# Side-chain swaps in a minibinder for a TetR/AcrR regulator

The target was a TetR/AcrR family transcriptional regulator from Saccharopolyspora.

Target sequence: MSRSGAEATTMRAIAAEAGVTTGSVTHYFEDKADVMTAVLEHNNRYSLQRITEASEGLRGLAAVRACALALMPTEAGVMSMWRVWLAFWTSGYPDPSGAWELQGGYHSWRDGMRAHLAEAVRDGEIPSGLNLRYEADRIGALVAGVGLVFGPAHLNRAGSTRTLRMLDDHLAGIAEGVHRG

Starting binder sequence: MTIEEYNEYYKRFKEVVKNGGDEEGLKELLRELIEKLKKVKNAFFRGELKKMIRALIQMLRSM

This is the structural model for those sequences.
């Protein structure tokens, strides 16, 4: 039952969120799978709320940009969100609830990004004929790379500006048709 | 749609799936989600609703 650092990180995240010790959380939840599921569900709802609020009333590339920015590690909460996801990705997802929340969550996010990219095509912001699933995956890779690599130690005002430039350059590349998948 | 409204649909989805969902319960929730999907504009909420819809369809097909 004792496991990798993913389990310890998960228990600490729950304890910090609930304002209790790790021991109290573990005792209350006798099934490790129930604890992991609750942490993932909470993390995914937090991210969904940020994304839906950021993209409200927007369409096309504006919505794509707002969604990507909402997941950038510019706040402690977003940094914690990425650390929880990393912990579960490295743990091997010991039950179907983990796959539902992680794999299904990514696929749902990609569907939303594809919808906004399709709007961008209709609005003339990016070329027709692009593989929009591939382009959504490219944006996802950029966001995750920033989220995992540019953690708290690297994200000050200059780092935030650089991150915004990376995203904007990427989106401009899609609009110009210079990046092909 | 709000995050709170989404959470209520997700809670119902989990309850229906966990109880083994009789055929009528699965069909009723599926109909409600399909009708809700027609009215929801936010692309990310739509993605989540589609995920639940696909799961319910797969369960019904396996019955």
């Amino acid at each position: 039952m004792s496991r990798s650092g993913a389990e310890a990180t998960t228990m600490r995240a729950i304890a910090a969120e609930a304002g209790v010790t790790t021991g109290s959380v573990t005792h209350y939840f006798e099934d490790k799978a129930d604890v992991m599921t609750a942490v993932l569900e909470h993390n995914n709802r937090y991210s969904l709320q940020r994304i839906t609020e950021a993209s409200e009333g927007l369409r096309g590339l504006a919505a794509v940009r707002a969604c990507a920015l909402a997941l950038m590690p510019t706040e402690a909460g977003v940094m914690s969100m990425w650390r929880v996801w990393l912990a579960f990705w490295t743990s091997g997802y010991p039950d179907p609830s983990g796959a539902w929340e992680l794999q299904g969550g990514y696929h749902s996010w990609r569907d939303g990004m594809r919808a906004h990219l399709a709007e961008a095509v209709r609005d003339g912001e990016i070329p027709s004929g692009l593989n929009l699933r591939y382009e959504a995956d490219r944006i996802g890779a950029l966001v995750a790379g920033v989220g995992l690599v540019f953690g708290p130690a690297h994200l000050n005002r200059a780092g935030s500006t650089r991150t915004l430039r990376m995203l904007d350059d990427h989106l401009a590349g899609i609009a110009e048709g210079v990046h092909r998948g | 749609m709000t995050i709170e409204e989404y959470n209520e649909y997700y809670k119902r989805f989990k309850e229906v799936v966990k109880n083994g969902g009789d055929e009528e319960g699965l069909k009723e929730l599926l109909r409600e989600l399909i009708e809700k999907l027609k009215k929801v504009k936010n692309a990310f909420f739509r993605g989540e609703l589609k995920k639940m819809i696909r799961a319910l369809i797969q369960m019904l097909r396996s019955m």

Every structure and every effect on binding described here came from computational prediction, and none was measured at the bench.

## F45Y

We begin with F45Y, which left computed binding about where it was. The binder's Phe45, in helix 3, lay against Leu48 and Thr52 of the target, and tyrosine did the same. The ring apparently did the work, while the added hydroxyl found no partner. The starting design remained the incumbent, our best design so far.

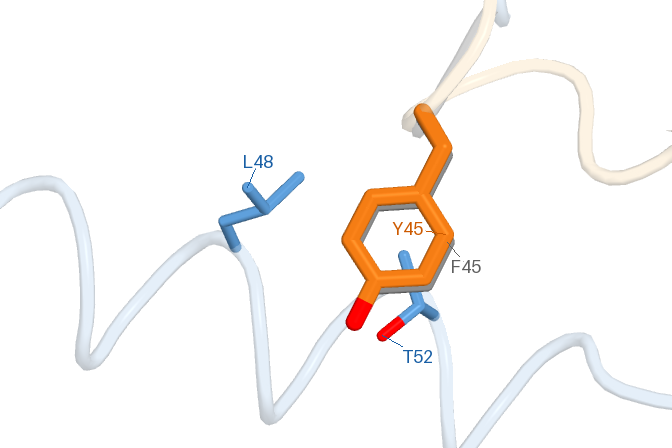
F45Y beside the target's Leu48 and Thr52, with the old side chain in gray, the new one in orange and target residues in blue. Here and below, any dashes link polar atoms that lie close in one sampled model; the description keeps to bonds found in a majority of the models.

## N7D

With N7D, computed binding went up. Asn7, in the binder's helix 1, had rested against the target's Arg45. Aspartate, nearly the same shape but negatively charged, kept that contact and added a salt bridge. The binder's Glu48 also gained a backbone hydrogen bond with the target's Ser108. Giving the arginine an opposite charge was the likeliest source of the gain, and this mutant became the incumbent.

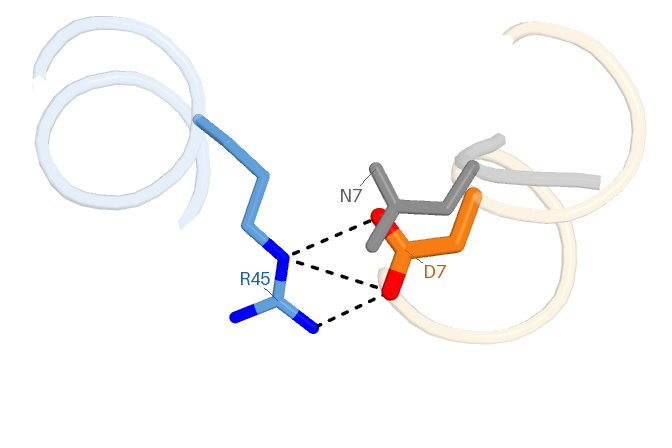
N7D and the target's Arg45.

## E48Q

The E48Q mutant came out behind in the prediction. In helix 3, the binder's Glu48 had touched the target's Leu48 and made side-chain and backbone hydrogen bonds with its Ser108. Glutamine kept only the leucine contact, and the binder's Asn42 lost its hydrogen bond to the backbone of the target's Thr52. A carboxylate is generally a stronger acceptor than an amide, which may be why it suited the serine hydroxyl better. Glu48 stayed.

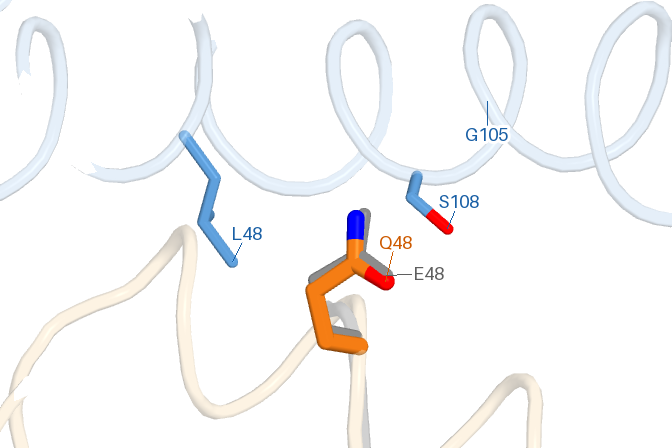
E48Q with the target's Leu48, Gly105 and Ser108.

## G47A

Next door, G47A was predicted to be helpful. The binder's Gly47 had made a backbone hydrogen bond with the target's Ser108, whereas alanine packed against that serine. The backbone bond from the binder's Glu48 to the same serine also disappeared. So why the gain? The methyl group may have filled a small gap, and alanine generally stabilizes a helix better than glycine does. Ala47 joined Asp7 in the incumbent.

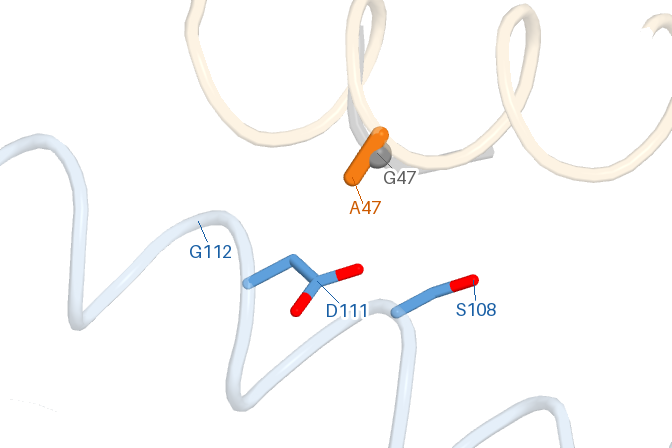
G47A with the target's Ser108, Asp111 and Gly112.

## I3M

I3M made no real difference to computed binding. Near the start of the binder's helix 1, Ile3 lay against the target's Arg45, Leu48 and Gln49, and methionine reached the same residues. This patch seemed to accept a branched or an unbranched hydrophobic side chain equally. The incumbent kept its isoleucine.

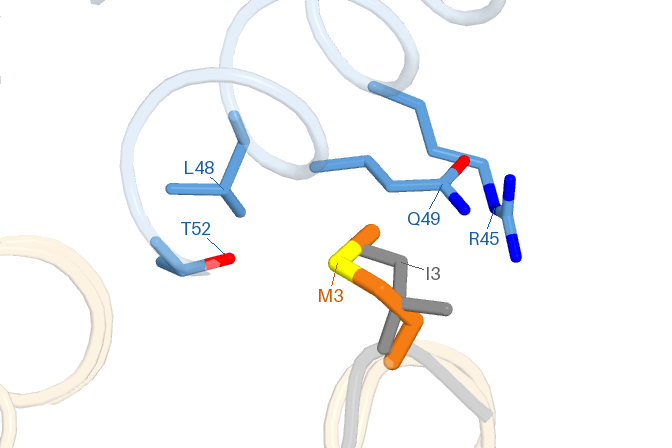
I3M among the target's Arg45, Leu48, Gln49 and Thr52.

## F44Y, F45Y, E48F and A55P

Together, F44Y, F45Y, E48F and A55P, all in helix 3, were computed to be unfavorable. The binder's Phe44 had sat in a largely hydrophobic pocket formed by the target's Ile51, Cys67, Trp109, Gly112, Met113 and His116. Tyrosine stayed there, but exchanged packing against Met113 for a hydrogen bond to its backbone. The binder's Tyr45 kept the old contacts. Its Phe48 touched the target's Leu48 and Ser108 but could not hydrogen-bond to the serine, and its Pro55 only grazed the target's Trp100, where alanine had packed.

Elsewhere, the binder's Lys51 gained a salt bridge with the target's Glu101. However, both Lys51 and the binder's Tyr10 lost hydrogen bonds to the target's Trp100, and the binder's Asn42 lost its bond to the target's Thr52. F45Y had been harmless alone, so suspicion fell on the missing carboxylate, the hydroxyl in the pocket and a proline inside a helix. We could not separate them, and none of these swaps was kept.

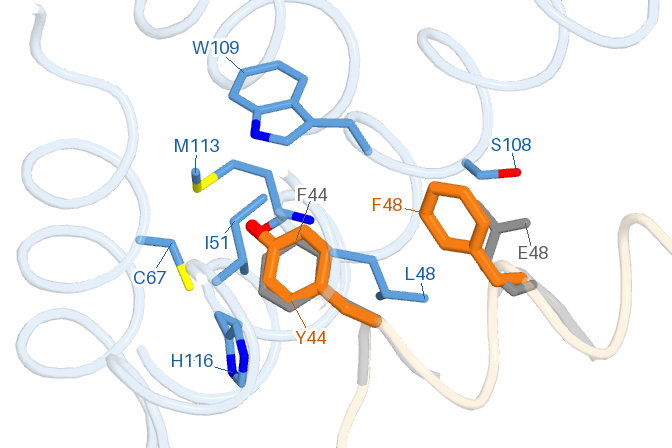
F44Y and E48F with the target's Leu48, Ile51, Cys67, Ser108, Trp109, Met113 and His116.

## N42Q

N42Q was predicted to be harmless, though no help either. From a binder loop, Asn42 had touched the target's Thr52 and hydrogen-bonded to its backbone and to the target's Ser55. The longer glutamine held no lasting contact at all. Those bonds evidently contributed little, perhaps because water could replace them. The incumbent did not change.

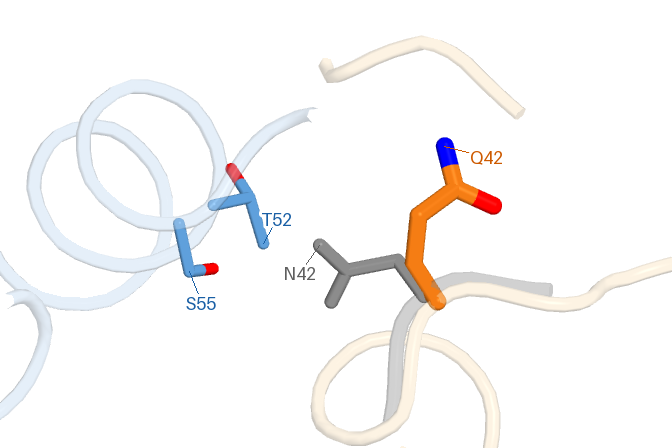
N42Q near the target's Thr52 and Ser55.

## I34E, N42Q, A43P and A55K

The mutant combining I34E, N42Q, A43P and A55K came out ahead in the prediction. Binder position 34, in helix 2, had no stable contact with the target before or after, and Gln42 again gave up the loop's hydrogen bonds. At binder position 43, proline kept alanine's contacts with the target's Gly112 and His116 and also reached Ala115. This was the start of helix 3, where proline usually fits well. The binder's Lys55 lay against the target's Trp100, as alanine had.

Meanwhile, the binder's Lys51 gained a salt bridge with the target's Glu101. The binder's Ile3 and Asp7 stopped packing against the target's Arg45, although the Asp7 salt bridge survived, and its Tyr10 lost a hydrogen bond to the target's Trp100. The proline's wider contact and the new salt bridge were plausible contributors, but no single swap could take the credit. All four passed into the incumbent.

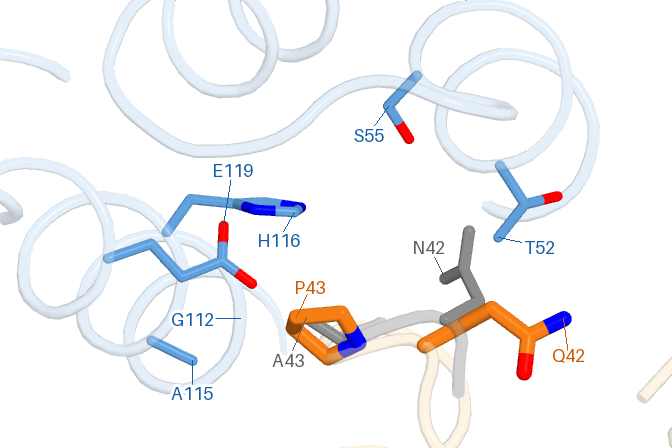
A43P and N42Q with the target's Thr52, Ser55, Gly112, Ala115, His116 and Glu119.

## Y6W

After Y6W, computed binding was essentially unchanged. The binder's Tyr6, in helix 1, had leaned on the target's Leu48. Tryptophan kept that contact and extended to the target's Arg45, against which the binder's Ile3 and Asp7 packed once more. The extra contact brought no clear predicted benefit, so Tyr6 stayed.

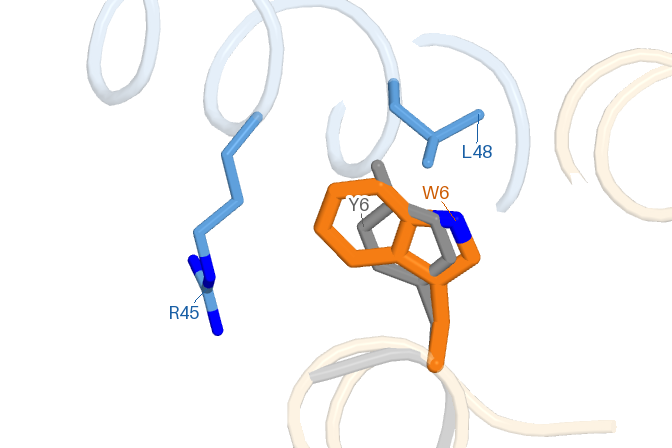
Y6W beside the target's Arg45 and Leu48.

## I3E, K14R, P43L and F44M

With I3E, K14R, P43L and F44M, computed binding went down sharply. The binder's Glu3 kept isoleucine's contact with the target's Gln49, lost the one with its Leu48, and put a negative charge near its Glu53. The binder's Arg14 preserved lysine's packing and salt bridge with the target's Glu41, but the binder's Tyr10 lost its hydrogen bond to that glutamate.

In helix 3, the binder's Leu43 left the target's Gly112 and touched Ala115, His116 and Glu119. The binder's Met44 occupied the pocket but no longer reached the target's His116. Charge repulsion and the loss of the aromatic ring were reasonable suspects, though neither was tested alone. The incumbent stood.

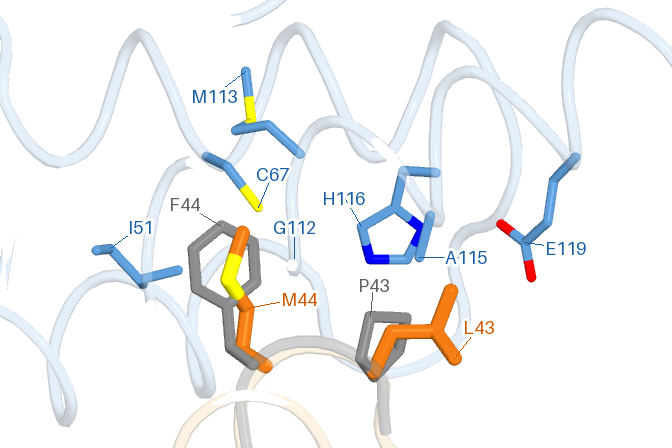
F44M and P43L with the target's Ile51, Cys67, Gly112, Met113, Ala115, His116 and Glu119.

## Y6I

Y6I was predicted to be harmful. Where the binder's Tyr6 had packed against the target's Leu48, the shorter isoleucine hardly reached it. A helical turn away, the binder's Tyr10 lost its packing against the target's Glu41 and its hydrogen bonds to Glu41 and Glu101. Since tryptophan had been tolerated, a large ring here probably helped seat helix 1. Tyr6 was retained.

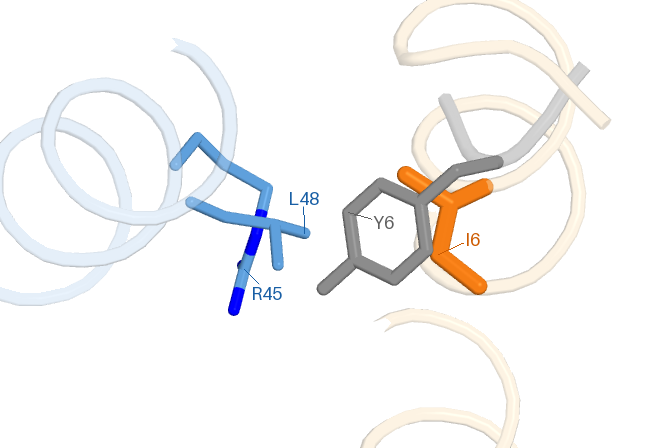
Y6I near the target's Arg45 and Leu48.

## Y10E, K14Y, F44T and A47F

The set of Y10E, K14Y, F44T and A47F was computed to be strongly unfavorable. The prediction could not place this binder reliably, so we could reason only from the old contacts. Y10E put an acid where tyrosine had hydrogen-bonded to the target's Glu41 and Glu101, and K14Y removed the charge that had paired with Glu41. F44T took the ring out of the pocket, while A47F put one where a methyl group had met the target's Ser108. Any of these might have disrupted the interface, and all were dropped.

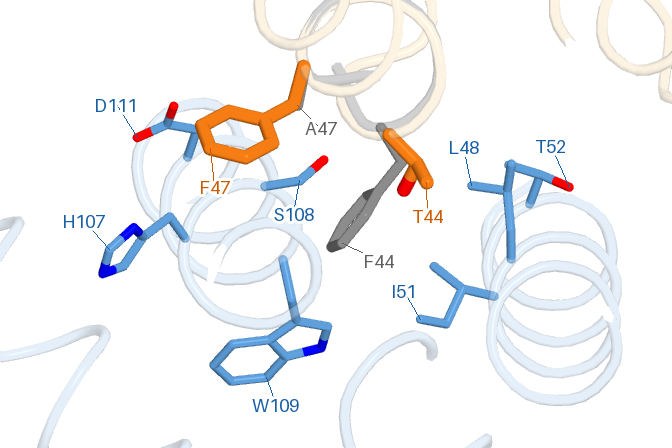
F44T and A47F, with the mutant laid onto the earlier design's pose, among the target's Leu48, Ile51, Thr52, His107, Ser108, Trp109 and Asp111.

## K27E

K27E proved neutral in the prediction. Neither lysine nor glutamate at this position in the binder's helix 2 made sustained contact with the target, which probably explained why reversing the charge mattered so little. The incumbent kept Lys27.

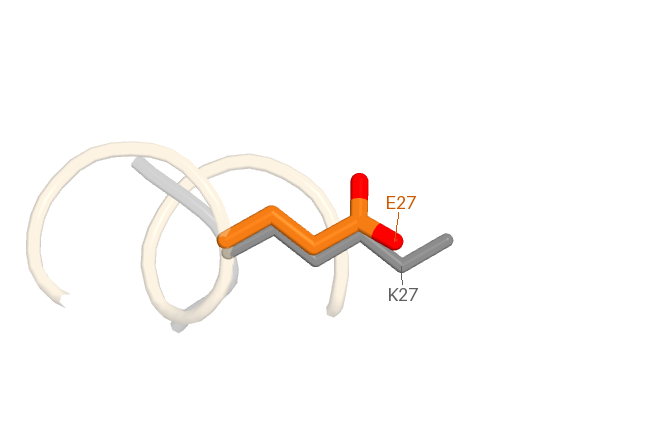
K27E, with no target residue close enough to be drawn.

## Y10H, P43G, F44W and K55F

The mutant carrying Y10H, P43G, F44W and K55F came out far behind in the prediction. The binder's His10 still touched the target's Glu41 but lacked tyrosine's hydrogen bonds to Glu41 and Glu101. The binder's Gly43 only brushed the target's Gly112 and Ala115 and lost His116, while its Phe55 lay on the target's Trp100 as lysine had.

The binder's Trp44 actually kept all of phenylalanine's pocket contacts, adding the target's Thr52 and a hydrogen bond to His116. Perhaps the larger ring strained the fit, or perhaps the losses at binder positions 10 and 43 outweighed any gain. The incumbent stayed in place.

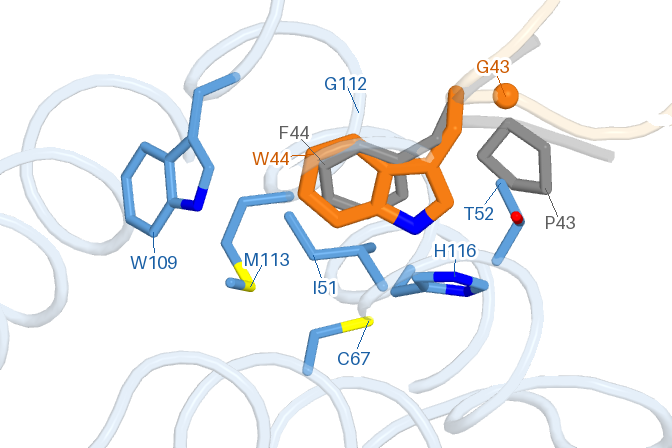
F44W and P43G with the target's Ile51, Thr52, Cys67, Trp109, Gly112, Met113 and His116.

## K14R

On its own, K14R left computed binding roughly level. The binder's Lys14, in helix 1, had both packed against the target's Glu41 and formed a salt bridge with it. Arginine kept only the bridge, suggesting that the positive charge was what counted. This swap was therefore unlikely to explain the earlier drop when it accompanied I3E, P43L and F44M. Lys14 stayed.

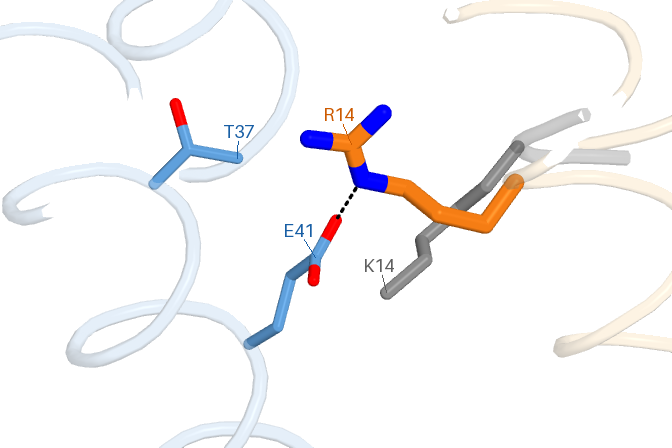
K14R with the target's Thr37 and Glu41.

## What the predictions favored

The best design carried N7D, I34E, N42Q, A43P, G47A and A55K. It came out far ahead of the start in predicted binding, with a confidently modelled interface.

Final binder sequence: MTIEEYDEYYKRFKEVVKNGGDEEGLKELLRELEEKLKKVKQPFFRAELKKMIRKLIQMLRSM

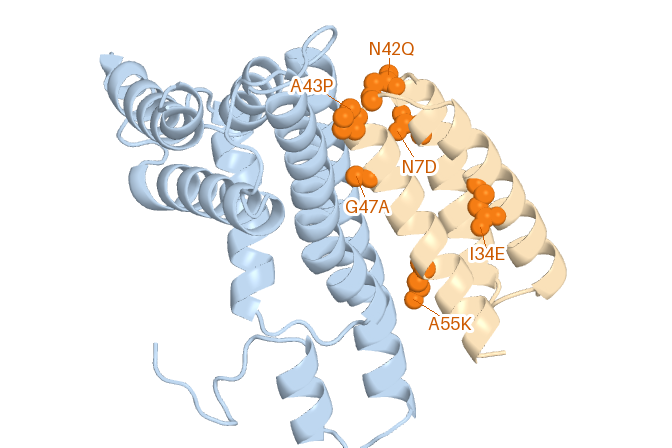
The whole final complex, with the target in pale blue, the binder in pale orange and the side chains that differ from the start as orange spheres.

So what did this target want? On the binder's helix 3, the predictions favored Phe44 in the pocket around the target's Trp109 and Met113. Every mutant that replaced it fell behind, though always with other swaps present. They also favored alanine over glycine at 47 and glutamate at 48, both facing the target's Ser108, and accepted phenylalanine or tyrosine at 45. Pro43 and Lys55 were supported only as part of a group. The binder's Phe13 and Lys51, both against the target's Trp100, were never varied.

On helix 1, the predictions favored a large aromatic at 6 against the target's Leu48 and aspartate at 7 opposite its Arg45. Isoleucine or methionine served at 3, and lysine or arginine at 14 opposite the target's Glu41. The binder's Tyr10, bonded to the target's Glu41 and Glu101, looked worth keeping, although it too was changed only in combinations. Binder positions 27 and 42 tolerated the swaps tried.

The clearest things to avoid were neutralizing the binder's Glu48 and shrinking its Tyr6 to isoleucine. Less directly, the predictions argued against acids at binder positions 3 and 10, near the target's own glutamates, against bulk at 47, and against proline within helix 3.